The starting design is a 63-residue, three-helix minibinder set against an HTH marR-type domain-containing protein from Bacillaceae.

Target: MFNPKEMEWLERVQEKTILFKRKVSLLVKENLEPLGITPFQLQILWLLGKDGEMGTTQLAEKLKVKPSAVTMGTNQLHKRGWLNRIHLESDRRQIRITLTAEGERLLMKAKGTHNQLASELFSCFDEKELADFFCLVDKLEQNTFVK

Starting design: DSKKLLFALGKFVVALLGNGSPEEELEEVFRELVKVVEEATGKKKSDEDKDRLYEMALRIYRQ

A model of the two together, with the target as the first chain:
């Protein structure tokens, strides 16, 4: 049972966690706006870069979204010249999607913004604070198993 | 090396919370972070513990 002071700390932790998650997602979105893509469109580009040519159904399955969302996202990327669409000879209704050279360059720029954000996100910590942070995380992890 | 650990942590958090990284990238940056932590602490986690920790991260990623 938590006393009133402990309840205040719990509420503060919950609030800060929600705000931090929102901040990270907003920073990613803002970094991608100058590149002309959404975070979801980046996921599409990223999968194509990692796994190569894929169909819309395969993308939808990997992204855990409806095929219509993939169709909308890939249509925009195709119009901008970042994706190619290839119809299979065996079934012209099946569309395979791959990155263009321009799409690959865009993906590298977007990954760069992620890496820059990653390098800055915890830059407010000095070495002592970083060590303390991991020590506290270790204590929490062990508490779930040690009790 | 604190720089390596800070960068690995940042990559993991951006993948986990940023909405721009696919699930396969989340797994890659998670494995990288665990490796860096193991190197920094000299303590190795079992494959079972790593899998459990990743499943917890995946639940956060998926909302």

All structures and binding outcomes here are computed predictions, not measurements.

The binder's first helix lays Leu5, Leu6, Phe7, Leu9, Val13, Val14 and Leu17 along a largely hydrophobic target surface that includes Phe20, Ala118, Phe122, Leu130 and Phe134. The following loop and second helix meet the target's Gln43, Trp46 and Lys50, while the third helix touches its Glu141. Each mutant is made from the best design so far, called the reference, and compared with it.

## Mutant 1: N19Q

Q: Is binding lost with N19Q?

A: No, it is predicted to be preserved. The binder's loop residue 19 keeps its backbone hydrogen bond to target Gln43, which needs no particular side chain. The longer glutamine also reaches target Ser25, without evident benefit, and is not kept.

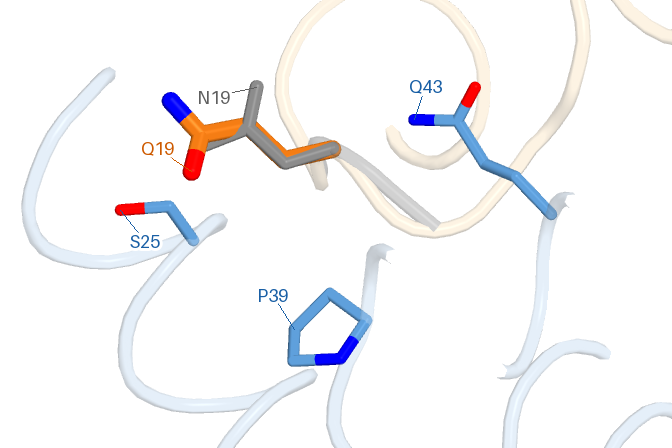
N19Q near target Ser25, Pro39 and Gln43, with the old side chain gray, the new one orange and target residues blue. In every panel, a dashed line is a polar contact in that particular model; the text goes by what most predictions agree on, which may be fewer bonds.

## Mutant 2: L9F+G20W

Q: Compared with the reference, does L9F+G20W improve binding?

A: No, predicted binding declines. Binder Phe9 meets the same target phenylalanines as leucine did. In the loop, where glycine made only glancing contact, Trp20 spreads across target residues including Val28, Leu32 and Pro39. The backbone bond to target Gln43 shifts from binder Asn19 to Ser21, suggesting that the added bulk rearranges the loop.

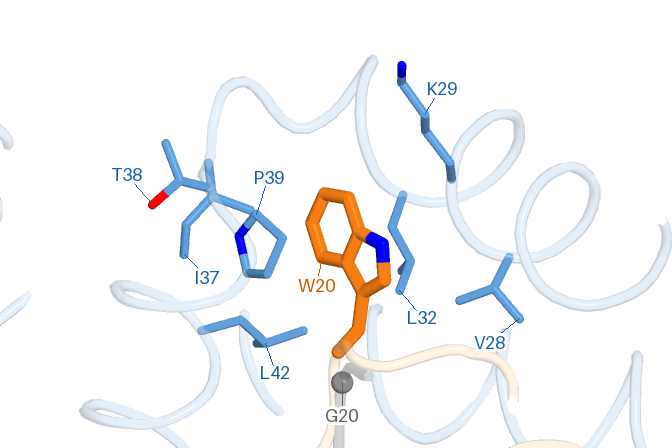
G20W beside target Val28, Leu32, Pro39 and Leu42.

## Mutant 3: G10L+V14I

Q: Does G10L+V14I favour or disfavour binding?

A: The prediction strongly disfavours it, and no reliable bound arrangement emerges. In the reference, the binder's Gly10 and Val14 both face target Ala118. Enlarging either may prevent the first helix from seating closely.

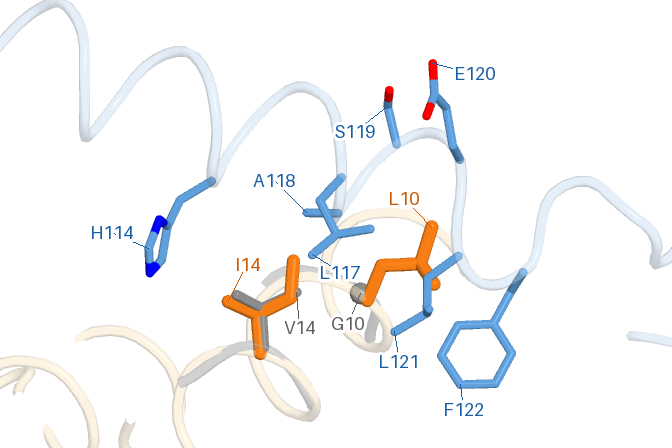
G10L+V14I laid onto the reference pose, near target His114, Leu117, Ala118 and Phe122.

## Mutant 4: K45I+R52E

Q: Would K45I+R52E be expected to raise or lower binding?

A: Lower it greatly, with no dependable placement on the target. Isoleucine cannot form the salt bridge from binder Lys45 to target Glu141, and binder Glu52 puts a negative charge near that same glutamate. Either could be responsible.

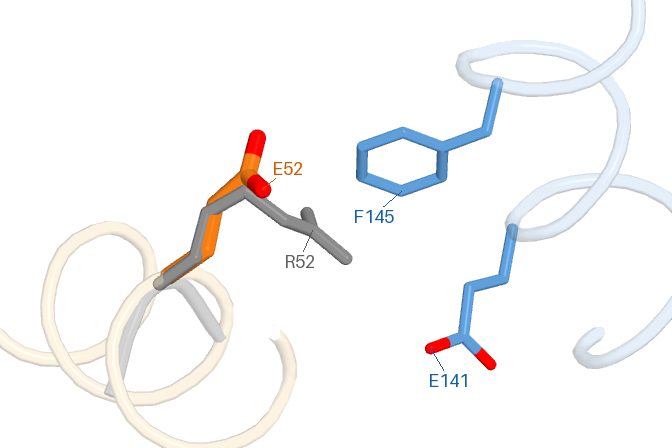
R52E laid onto the reference pose, near target Glu141 and Phe145.

## Mutant 5: L6K

Q: Could L6K boost affinity for the target?

A: Yes, a boost is predicted. Binder Lys6 retains leucine's contacts with target Phe122 and Leu130, adds Phe125, and hydrogen-bonds to the Phe125 backbone, although binder Leu9 loses target Phe133. Lysine probably suits this spot because its carbon chain covers hydrophobic surface while its amine reaches a polar partner. This mutant becomes the reference.

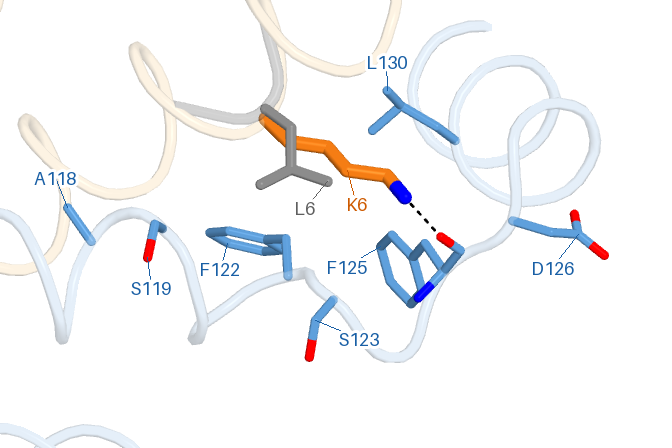
L6K beside target Phe122, Phe125 and Leu130.

## Mutant 6: L9E+E25A

Q: What is L9E+E25A likely to do to binding?

A: Diminish it sharply, according to a prediction that finds no convincing complex. Binder Glu9 would bring a charge against target Phe122 and Phe134. In the second helix, Ala25 gives up the glutamate that rested on target Trp46 and paired with Lys50. Both changes are plausibly costly.

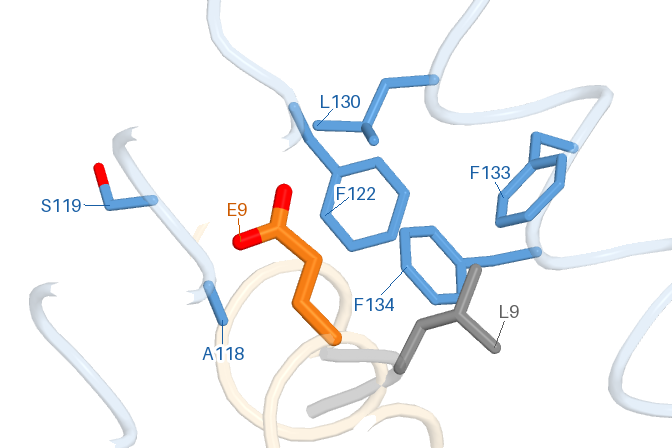
L9E near target Phe122, Leu130, Phe133 and Phe134.

## Mutant 7: L9Y+L17M

Q: Is binding lost with L9Y+L17M?

A: Yes, modelled binding declines. Both new side chains keep their target partners, but the binder's Ser2, Leu5 and Lys6 lose contact with target Glu127, Leu130 and Phe125, respectively. The larger Tyr9 may lift the start of the helix, though Met17 could also contribute.

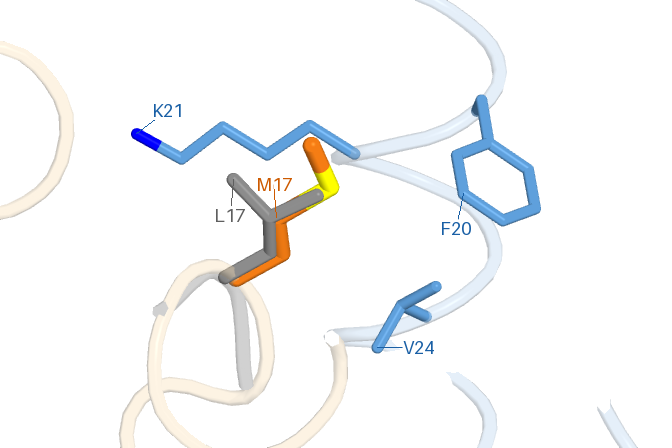
L17M against target Phe20, Lys21 and Val24.

## Mutant 8: L17Y+R62Q

Q: Does L17Y+R62Q bind better than the reference?

A: No, predicted binding is on a par. Binder Tyr17 covers target Phe20, Lys21 and Val24 as leucine did, so a ring seems to fit. Binder Gln62 removes a positive charge near target Lys64, yet the pair brings no net gain and is not kept.

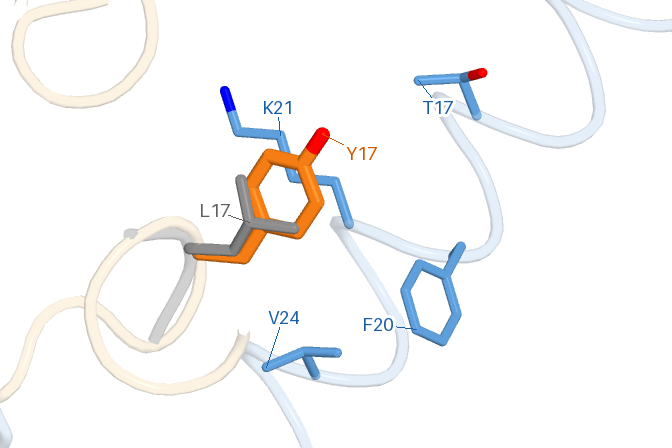
L17Y beside target Thr17, Phe20, Lys21 and Val24.

## Mutant 9: K11R+P22F

Q: Does K11R+P22F favour or disfavour binding?

A: It heavily disfavours binding in the model. Binder Arg11 still rests on target Ala118, while Phe22 keeps target Trp46 and Leu47 and adds Lys50. Binder Glu25 loses its salt bridge to that lysine, and the bond to target Gln43 moves from binder Asn19 to Ser21. Replacing the rigid proline may unsettle the loop.

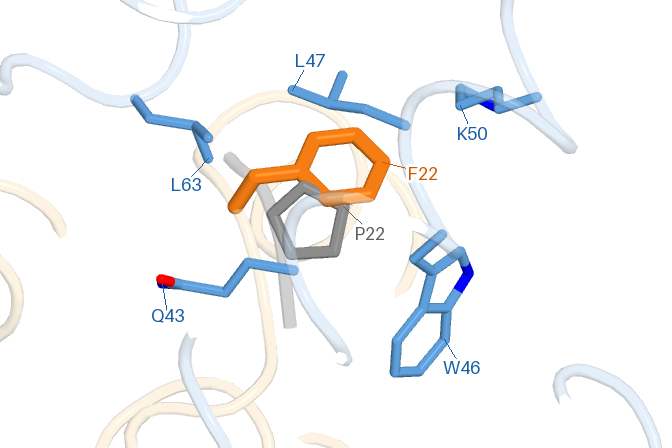
P22F near target Trp46, Leu47 and Lys50.

## Mutant 10: K35R

Q: Would K35R be expected to raise or lower binding?

A: Neither, most likely. The charge is conserved, and neither side chain at this position in the binder's second helix makes lasting contact with the target. The reference stays.

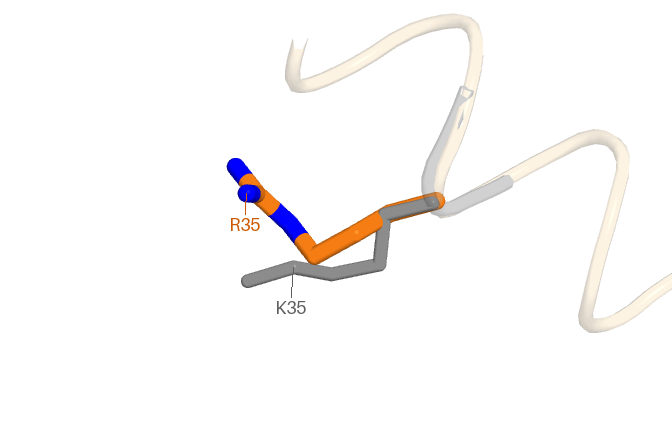
K35R, with no target residue close enough to be drawn.

## Mutant 11: E23W+E24D

Q: Could E23W+E24D boost affinity?

A: No, a large reduction is predicted. Binder Trp23 finds no stable partner. The shorter Asp24 loses the salt bridge to target Lys62 while staying near the like-charged target Asp51. That plausibly hurts, and new contacts elsewhere do not make up the difference.

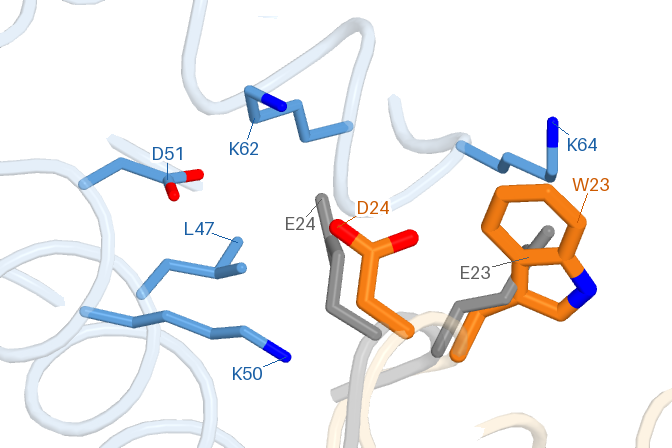
E23W+E24D near target Asp51, Lys62 and Lys64.

## Mutant 12: S2N+S21R

Q: What is S2N+S21R likely to do to binding?

A: Diminish it, the model suggests. Binder Asn2 still touches target Glu127, and Arg21 settles on target Trp46. Nearby, binder Glu25 loses that tryptophan, and Glu24 replaces Glu28 in pairing with target Lys50. The long, positive arginine may disturb this acidic stretch of the binder.

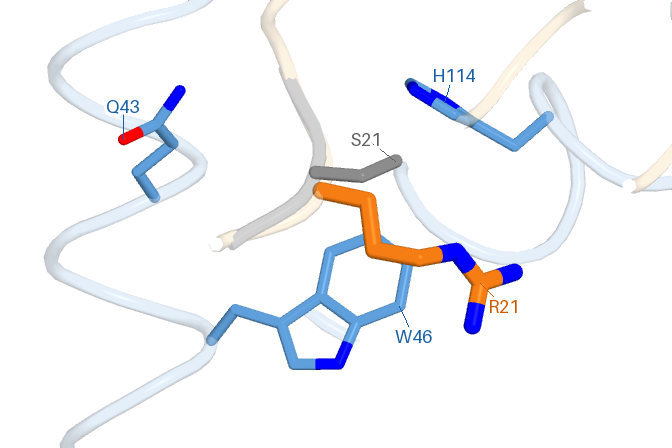
S21R beside target Gln43, Trp46 and His114.

## Mutant 13: S21V

Q: Is binding lost with S21V?

A: No, computed binding is preserved. Binder Val21 rests on target Trp46, which serine only grazed, while binder Val14 loses target Ala118. A compact side chain appears tolerable here, but the reference stays.

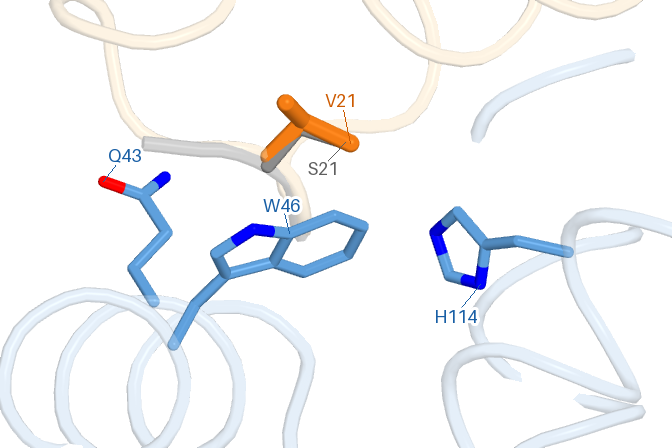
S21V beside target Gln43, Trp46 and His114.

## Mutant 14: Y61Q

Q: Compared with the reference, does Y61Q improve binding?

A: No, predicted binding declines. Tyr61, in the binder's third helix, only brushes target Gln43, and glutamine makes no lasting contact. So small a change in contacts does not explain the result.

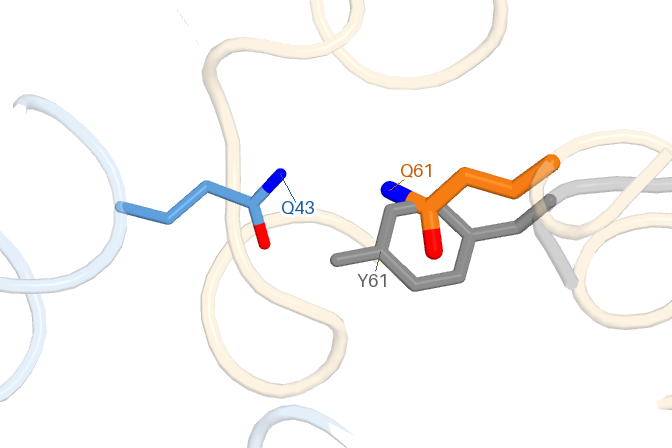
Y61Q near target Gln43.

## Mutant 15: G20L

Q: Does G20L favour or disfavour binding?

A: It is predicted to disfavour binding severely, even though binder Leu20 touches target Val28, Pro39 and His114. The tryptophan mutant also fared poorly, so the loop may need glycine's flexibility or lack of a side chain. Size alone is no guide, since that mutant lost less.

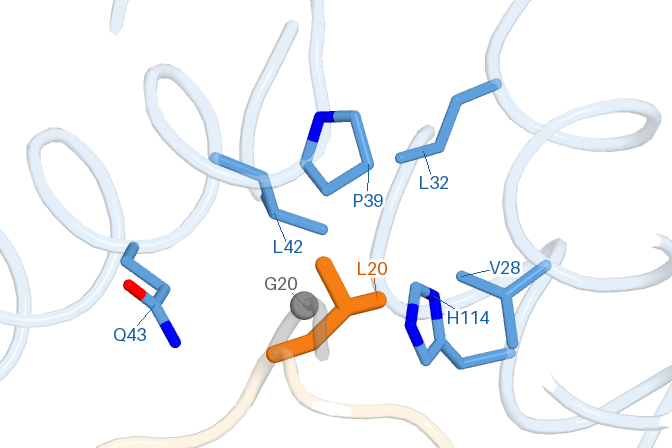
G20L among target Val28, Pro39, Leu42 and His114.

## Mutant 16: L17R+Q63E

Q: Would L17R+Q63E be expected to raise or lower binding?

A: Lower it steeply, leaving no trustworthy pose. Binder Arg17 would place a positive charge by the target's hydrophobic Phe20 and Val24 and its positive Lys21. This seems the likelier cause, as binder Gln63 hardly contacted the target, but the mutations are not tested separately.

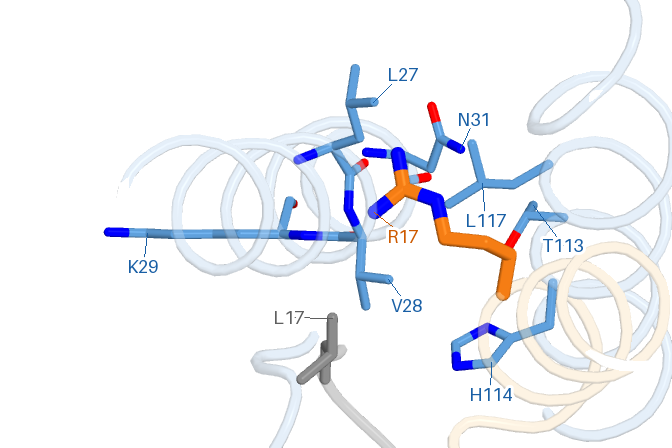
L17R laid onto the reference pose, near target Val28, His114 and Leu117.

## Mutant 17: S21Q+P22Q

Q: Could S21Q+P22Q boost affinity?

A: No, modelled binding falls a long way. Binder Gln21 reaches target Trp46 and His114, but Gln22 keeps only target Leu47, giving up proline's contact with Trp46. As with phenylalanine at this position, losing the proline's shape may be the cost.

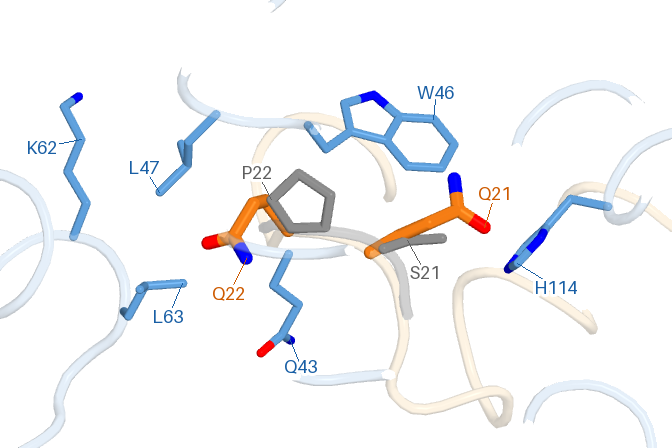
S21Q+P22Q near target Trp46, Leu47 and His114.

## Mutant 18: L5V+D49S

Q: What is L5V+D49S likely to do to binding?

A: Enhance it, the prediction says. Binder Val5 keeps target Leu130 and Phe134. In the third helix, Ser49 hydrogen-bonds to target Glu141, which aspartate would tend to repel. Binder Lys45 gains a salt bridge to target Asp138, and binder Leu9 and Val37 regain target Phe133 and Phe134, respectively. Neither mutation can take sole credit, and both are carried forward.

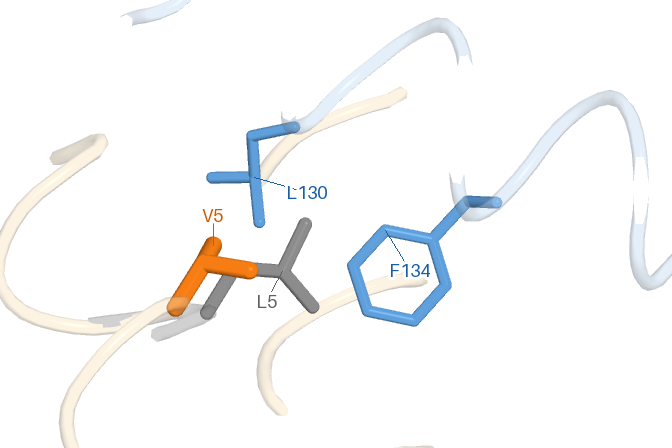
L5V against target Leu130 and Phe134.

## What this target wants

The best design overall is L5V+L6K+D49S, predicted with a confident interface and far better binding than the start.

Final design: DSKKVKFALGKFVVALLGNGSPEEELEEVFRELVKVVEEATGKKKSDESKDRLYEMALRIYRQ

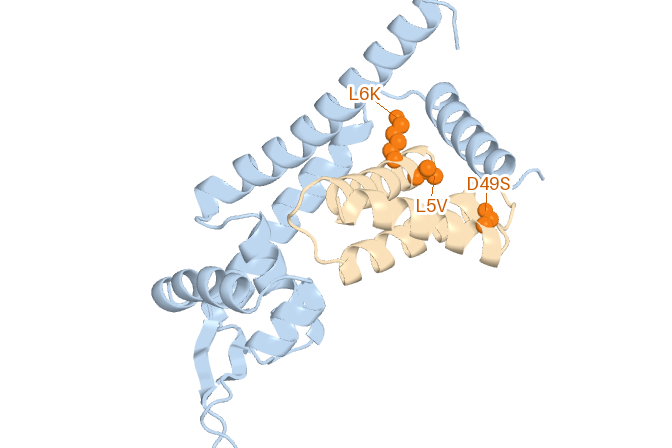
The final complex, with the target pale blue, the binder pale orange and side chains that differ from the start as orange spheres.

The predictions favour a closely seated first helix, with hydrophobic binder residues at 5, 7, 9, 13, 14 and 17, glycine at 10, and Lys6 reaching the backbone of target Phe125. In the binder's loop they favour Gly20, a compact residue at 21 and Pro22. Beyond it, binder glutamates at 24, 25 and 28 complement target Lys62 and Lys50. The target's acidic Asp138 and Glu141 suit positive or neutral polar partners, here Lys45, Ser49 and Arg52. Binder Tyr61 is also worth keeping.

Changes to avoid, mostly inferred from paired mutations, are charges at binder positions 9 and 17, added bulk at 9, 10, 14 or 20, replacement of Pro22, a shorter acid at 24, and negative charge near target Glu141. Extra contacts alone often fail to improve predicted binding.